Nanobody substitutions at the surface of dual specificity protein phosphatase 19

The nanobody in this series covers a largely polar patch on dual specificity protein phosphatase 19. Loops make up much of this surface, joined by short stretches of helix and strand, and it offers acidic side chains, glutamines, exposed backbone and a few nonpolar groups. Every structure here is a prediction, and every verdict on binding is drawn from those predictions rather than from measurement.

Target sequence: MDVMADVERTRLSEVTHVLNVAYGVSNLLPDQLVYKTLQILDIPDTDITSYLEECSGFIELARQQDGVVLVHCNAGVSRSSSVVIGYLMLREGLTFDDAYSQVKLARPSTRPNPGFYQQLQTYKP

Starting nanobody sequence: QLQLVESGGGLVQAGGSMRLSCAASRNIDGALVGWHRQAPGKQRELVAKIRFRSTSYADSVKGRFTISRDNTKNTVYLQMNSLKVEDTAVYYCAAYLPSENKRYWGQGTQVTVSS

Here is the predicted structure of the unmutated complex.
Amino acid sequence: MDVMADVERTRLSEVTHVLNVAYGVSNLLPDQLVYKTLQILDIPDTDITSYLEECSGFIELARQQDGVVLVHCNAGVSRSSSVVIGYLMLREGLTFDDAYSQVKLARPSTRPNPGFYQQLQTYKP
Amino acid sequence: QLQLVESGGGLVQAGGSMRLSCAASRNIDGALVGWHRQAPGKQRELVAKIRFRSTSYADSVKGRFTISRDNTKNTVYLQMNSLKVEDTAVYYCAAYLPSENKRYWGQGTQVTVSS
Repeated sequence: MDVMADVERTRLSEVTHVLNVAYGVSNLLPDQLVYKTLQILDIPDTDITSYLEECSGFIELARQQDGVVLVHCNAGVSRSSSVVIGYLMLREGLTFDDAYSQVKLARPSTRPNPGFYQQLQTYKP
Repeated sequence: QLQLVESGGGLVQAGGSMRLSCAASRNIDGALVGWHRQAPGKQRELVAKIRFRSTSYADSVKGRFTISRDNTKNTVYLQMNSLKVEDTAVYYCAAYLPSENKRYWGQGTQVTVSS
């Protein structure tokens, strides 16, 4: 998967774009990476679907350059994975079940908070 | 501005080998460099890419093509072995520089594989 929530050190060299979806994350390599930041709160009442078009646009631009996108949040299990699931639904046409399964296979710690999970299940792209 | 010049293309028999070069007019450290190809009537497809030490290949060329770089010469290579008639295409070099958020293309070099 060209989109990931955590990066092993050996995979950091692959990354061309970083989508920061957590509060307070620093941009460490500004001359080597393209950054976009959206401060998304990891609480069930946050409307995660309202961010999906903007996040997906950034991911799409990166992939059109044959790049690799790291979607990053502090814990790497809820916000970042929810954005990736939403991207797969919105731009690749996957069902929620298929998108969730794909992301979970790539990152077993994937666990959107209950509000994000419900929102993505009912999301009609 | 960045100029990319492909070379090394030509006519080769099936089963043969050929090495393409992509020379850059300036330092391309940190660039994501890819080789794309376009056969007549087909869409352009990425066949190999490299950034730093990380490489990736299309399934159709895995095990036969190798992308590499020589940073002292600002040059990226595509070694093509076990060539097949279906590898016939115009091959393009592309460099994406994240610091500029811009992609540059070469003009292409023809590779023709005869049976």

Residues are numbered sequentially along each chain, with no antibody numbering scheme. Each design is made from the current lead and compared with it, beginning with the starting nanobody.

What does L32Y/R103K do to the interface? Binder L32, in CDR1, rests against target T16 and D66. Binder R103, in CDR3, lies along target Q65, hydrogen bonds to its backbone and forms a salt bridge with D66. Predicted binding is reduced, and the variant cannot be placed reliably on the target. Tyrosine may be too bulky for the leucine's space, and lysine keeps arginine's charge but lacks its broad array of hydrogen bond donors. Either could be responsible.

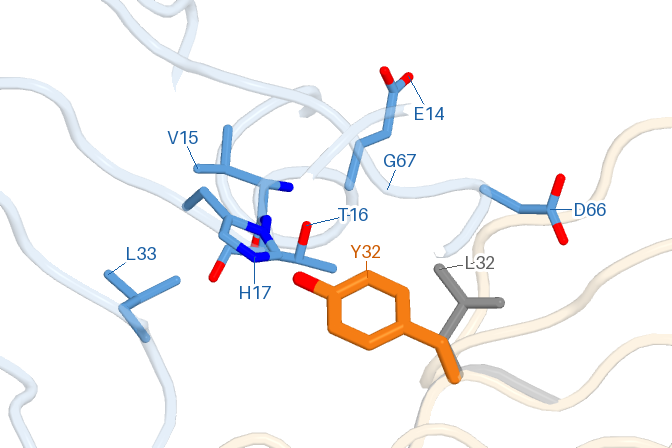
L32Y is overlaid on the earlier design's pose near target T16 and D66, with the old side chain gray, the new one orange and target residues blue. These views use one predicted model apiece and draw its polar contacts as dashes; the text goes by what most predictions agree on, which may be fewer bonds.

How does Y96T/R103Y fare? In CDR3, binder Y96 hydrogen bonds to target H17 and leans against both H17 and Q65, while binder R103 holds target Q65 and D66. Computed binding goes down, with no dependable pose to inspect. Threonine probably covers less surface than the ring, and tyrosine at 103 cannot form a salt bridge. The starting nanobody remains the current lead.

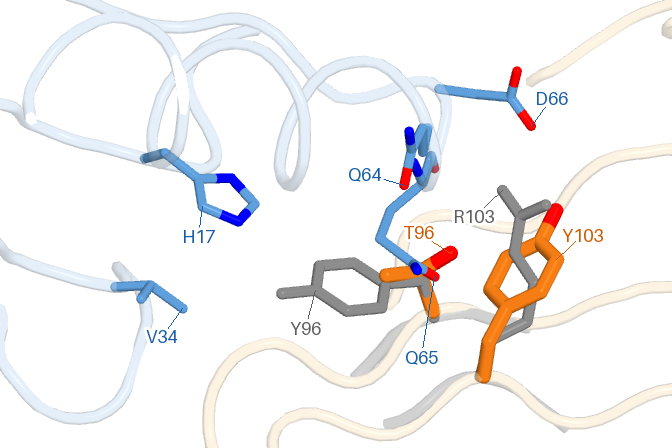
Y96T/R103Y is laid onto the earlier pose beside target H17, V34, Q65 and D66.

What follows from adding two charges to CDR3 with Y96R/N101D? Binder Y96 sits against target H17 and Q65, whereas binder N101 only grazes target V34. The pair is computed to be unfavorable, and its placement is uncertain. A plausible reason is that charged groups are costly to withdraw from water, and these target neighbors offer no clear countercharge.

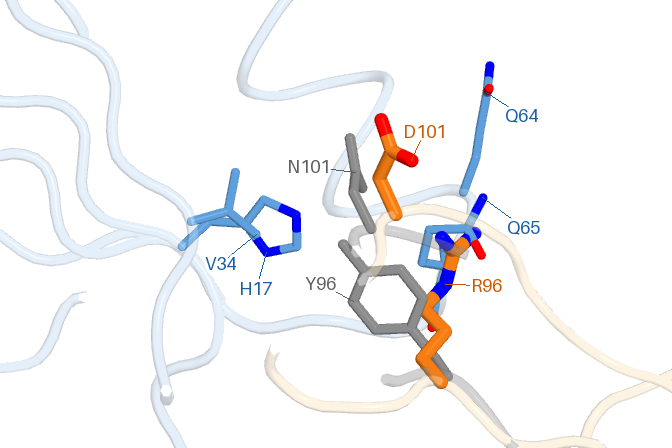
Y96R/N101D is superimposed on the earlier pose near target H17, V34 and Q65.

What happens with R103D alone? This reverses the charge of the binder arginine that pairs with target D66 and bonds to the Q65 backbone. Predicted binding is reduced, and no reliable complex emerges. Here the loss belongs to position 103. Aspartate cannot donate the arginine's hydrogen bond, and it would probably repel target D66.

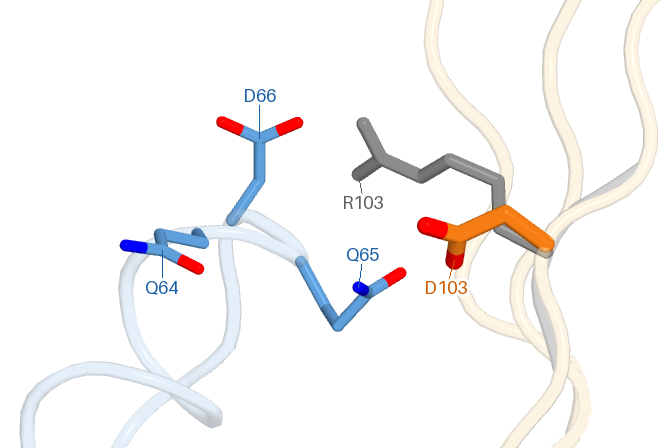
R103D is overlaid on the earlier pose next to target Q64, Q65 and D66.

How does L32Y/Y96M compare? Binder L32 touches target T16 and D66, and the ring of binder Y96 meets target H17 and Q65. Computed binding goes down, leaving the new contacts unresolved. Both designs containing L32Y have lost ground, which fits crowding at that site, but flexible methionine may also be a poor stand-in for a flat ring.

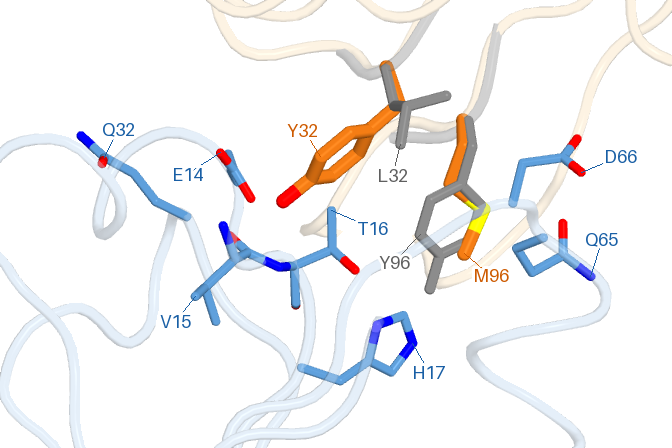
L32Y/Y96M is laid onto the earlier pose among target T16, H17, Q65 and D66.

What comes of enlarging two small residues with G30L/S54Y? Binder G30, in CDR1, has no consistent contact with the target, and binder S54, in CDR2, touches target E14. Predicted binding is improved, and this design becomes the current lead. L30 now reaches target D31 and Q32, while Y54 lies against target E14. Even polar side chains have carbon stems for a leucine or a ring to cover, so added contact area is a likely explanation, though the credit cannot be divided.

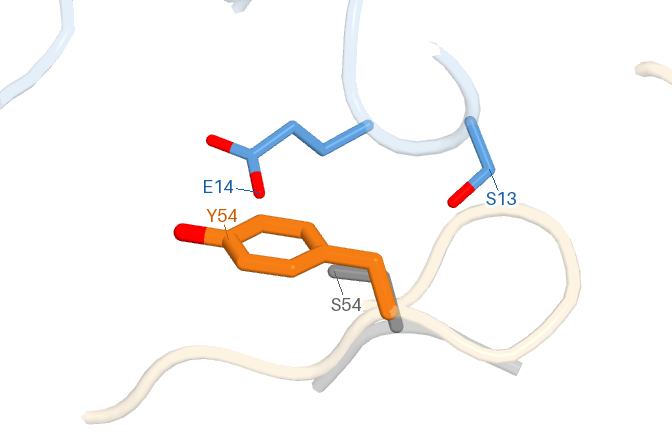
S54Y is shown beside target S13 and E14.

What is the effect of rearranging CDR2 charges with R53E/S56R? Neither R53 nor S56 of the binder engages the target steadily. Computed binding goes up, and both substitutions join the current lead. E53 hydrogen bonds to target S13, and R56 forms a salt bridge with target E14, although it also comes near the positive target R11. The new polar contacts may together outweigh that repulsion.

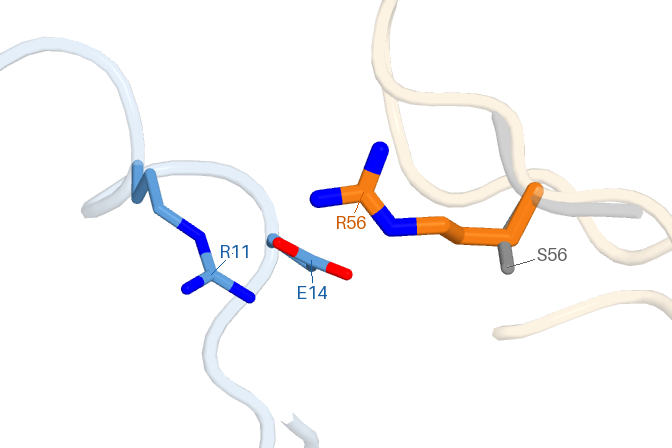
S56R is shown with target R11 and E14.

Where does F52Y/Y96R stand? Binder F52 rests on target S13, and binder Y96 on target H17 and Q65. Predicted binding is greatly reduced, and the pose is too uncertain to interpret. Y96R has now appeared in two unfavorable designs, suggesting that arginine suits this site poorly, but the added hydroxyl at 52 could contribute as well.

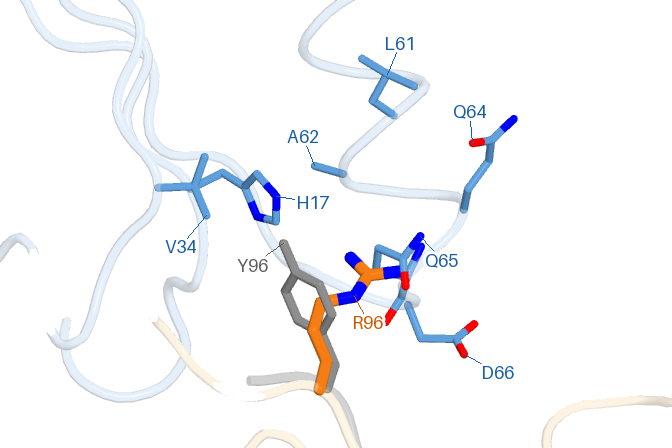
Y96R is superimposed on the earlier pose near target H17, V34, Q65 and D66.

What does R56N change? It removes the binder arginine that pairs with target E14 while lying close to target R11. Predicted binding is essentially unchanged, so the current lead keeps R56. N56 makes no lasting contact, and the lost attraction may be balanced by relief from repulsion. This hints that R53E mattered more in the earlier gain, although it is not tested alone.

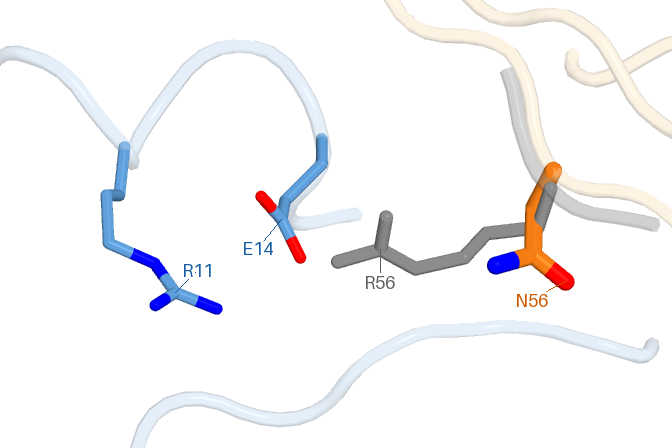
R56N is shown near target R11 and E14.

How does the interface respond to K49H? Binder K49, in CDR2, donates a hydrogen bond to the backbone of target D66. This single substitution is computed to be strongly unfavorable, and the nanobody no longer has a well-defined position. Histidine is shorter and mostly neutral, so it probably cannot reach the backbone oxygen or complement this acidic loop as lysine does.

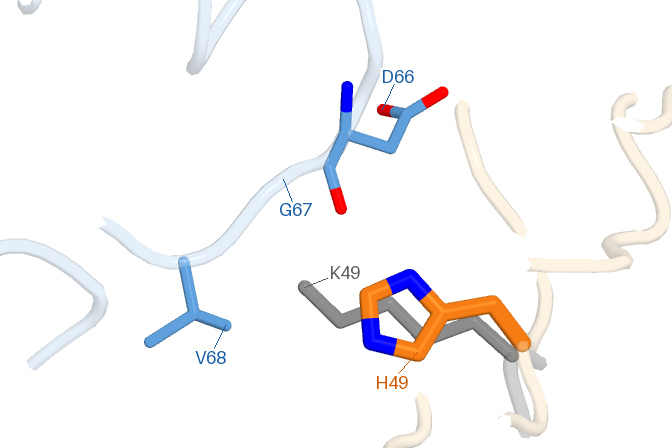
K49H is shown with target D66, G67 and V68.

What about Y54R/R103K? In the current lead, binder Y54 both touches and hydrogen bonds to target E14. Binder R103 bonds to the backbone and side chain of target Q65 and pairs with D66. Computed binding goes down sharply. R54 still touches target E14, but its hydrogen bonds go to target S13 and the T10 backbone. K103 stays against target Q65 and keeps the salt bridge, yet loses the hydrogen bonds to Q65. Charge alone may therefore be insufficient at 103, though losing the ring at 54 could share the blame.

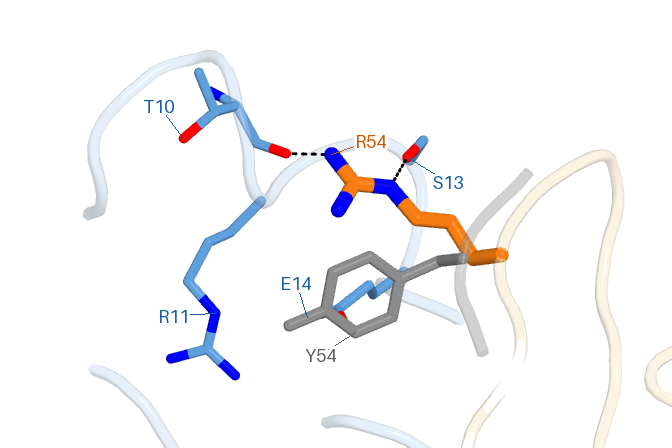
Y54R is shown among target T10, R11, S13 and E14.

How does E53Y/S99R turn out? Binder E53 hydrogen bonds to target S13, and binder S99, in CDR3, sits against target D31. Predicted binding is reduced. R99 keeps the contact with D31 and adds a salt bridge, while Y53 finds no steady partner. A salt bridge exposed to water is often worth little, and this one may fail to offset the loss of the glutamate.

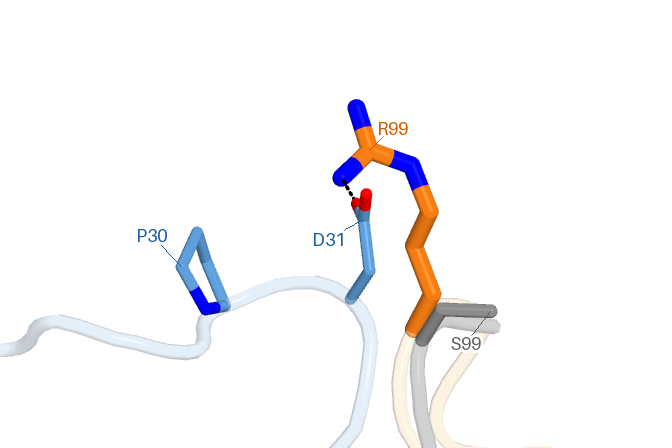
S99R is shown beside target P30 and D31.

What happens when Y96F removes a single hydroxyl? Binder Y96 hydrogen bonds to target H17, and its ring contacts H17 and Q65. The substitution is computed to be favorable and enters the current lead. F96 retains contact with H17 and Q65 and also meets target V34, against which binder N101 now settles too. The site seems to reward a snug nonpolar ring, and the hydroxyl's bond may not have repaid the cost of taking it out of water.

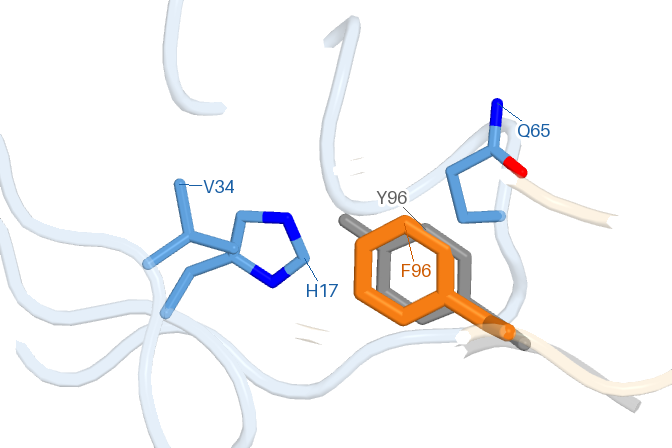
Y96F is shown with target H17, V34 and Q65.

What results from F96T/R103Q? Binder F96 spans target H17, V34 and Q65. Binder R103 now bonds to the backbone of target Q64 in addition to holding Q65 and D66. Predicted binding is greatly reduced. T96 touches target Q65 and bonds to its backbone but leaves H17 and V34, while Q103 touches Q65 and offers D66 a neutral hydrogen bond. Elsewhere, binder K49 gains contact with target D66, but binder F52 and S99 part from target Q32 and D31, respectively. The new bonds apparently cannot replace the ring's coverage and the arginine's charged network.

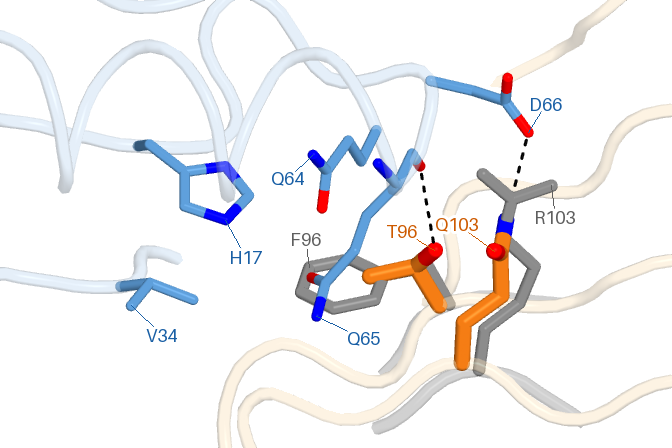
F96T/R103Q is shown among target H17, V34, Q64, Q65 and D66.

How does replacing two arginines with R51L/R103H play out? Binder R51, in CDR2, hydrogen bonds to the backbone of target V15 and Q32 and lies over T16, while binder R103 engages target Q64 through D66. Computed binding goes down steeply, and no trustworthy pose remains. Leucine's side chain cannot form hydrogen bonds, and histidine lacks arginine's reach and dependable charge, so two attachments are probably weakened at once.

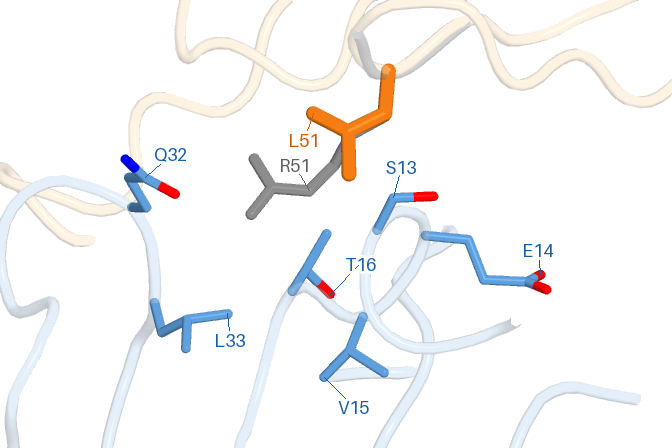
R51L is overlaid on the earlier pose near target V15, T16 and Q32.

What does L32R/K49Y do around target D66? Binder L32 contacts that residue and target T16, and binder K49 bonds to the D66 backbone. The pair is computed to be strongly unfavorable, and its contacts cannot be assigned with confidence. Losing the lysine may be enough, as K49H suggests, so the effect of arginine at 32 remains unknown.

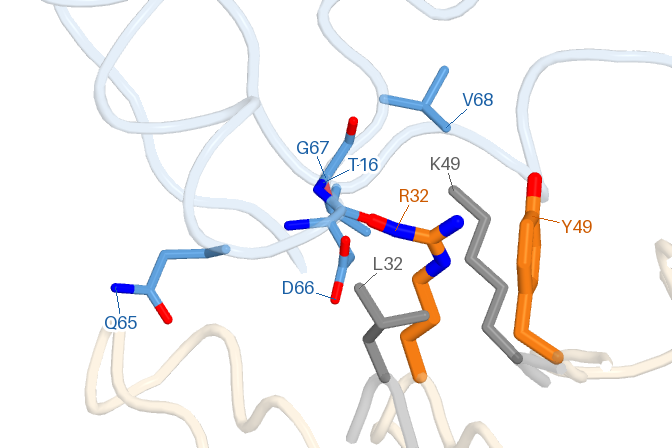
L32R/K49Y is shown with target T16, Q65, D66 and G67.

The best design overall carries G30L/R53E/S54Y/S56R/Y96F, and its predicted binding is greatly improved over the start, with a confidently modelled interface.

Final nanobody sequence: QLQLVESGGGLVQAGGSMRLSCAASRNIDLALVGWHRQAPGKQRELVAKIRFEYTRYADSVKGRFTISRDNTKNTVYLQMNSLKVEDTAVYYCAAFLPSENKRYWGQGTQVTVSS

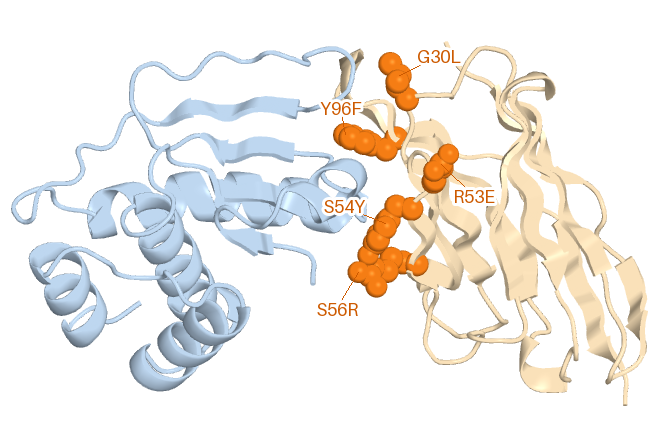
The whole final complex is shown with the target pale blue, the binder pale orange and the side chains that differ from the start as orange spheres.

Against this target, the predictions favor long, positive side chains that hydrogen bond to exposed backbone. Binder K49 and R103 serve the stretch from target Q64 to D66, and single substitutions support the importance of both. Binder R51 appears to play a similar part at target V15 and Q32, though it is changed only in a pair. Binder L32 and L46 also flank target D66, which receives a hydrogen bond from framework H36 in the final model.

The predictions also favor a nonpolar ring at binder position 96, where phenylalanine fits against target H17, V34 and Q65. Binder L30 and Y54 are favored together, covering target D31, Q32 and E14. Binder E53 is worth keeping on weaker evidence, since its bond to target S13 is absent from the final model, and position 56 accepts arginine or asparagine about equally.

The changes to avoid, by these predictions, are histidine at 49 and aspartate at 103. Paired substitutions also argue against other replacements of R103, even lysine, against bulky residues at 32 and against giving up the ring at 96. An extra salt bridge to target E14 or D31 is no assurance of better computed binding.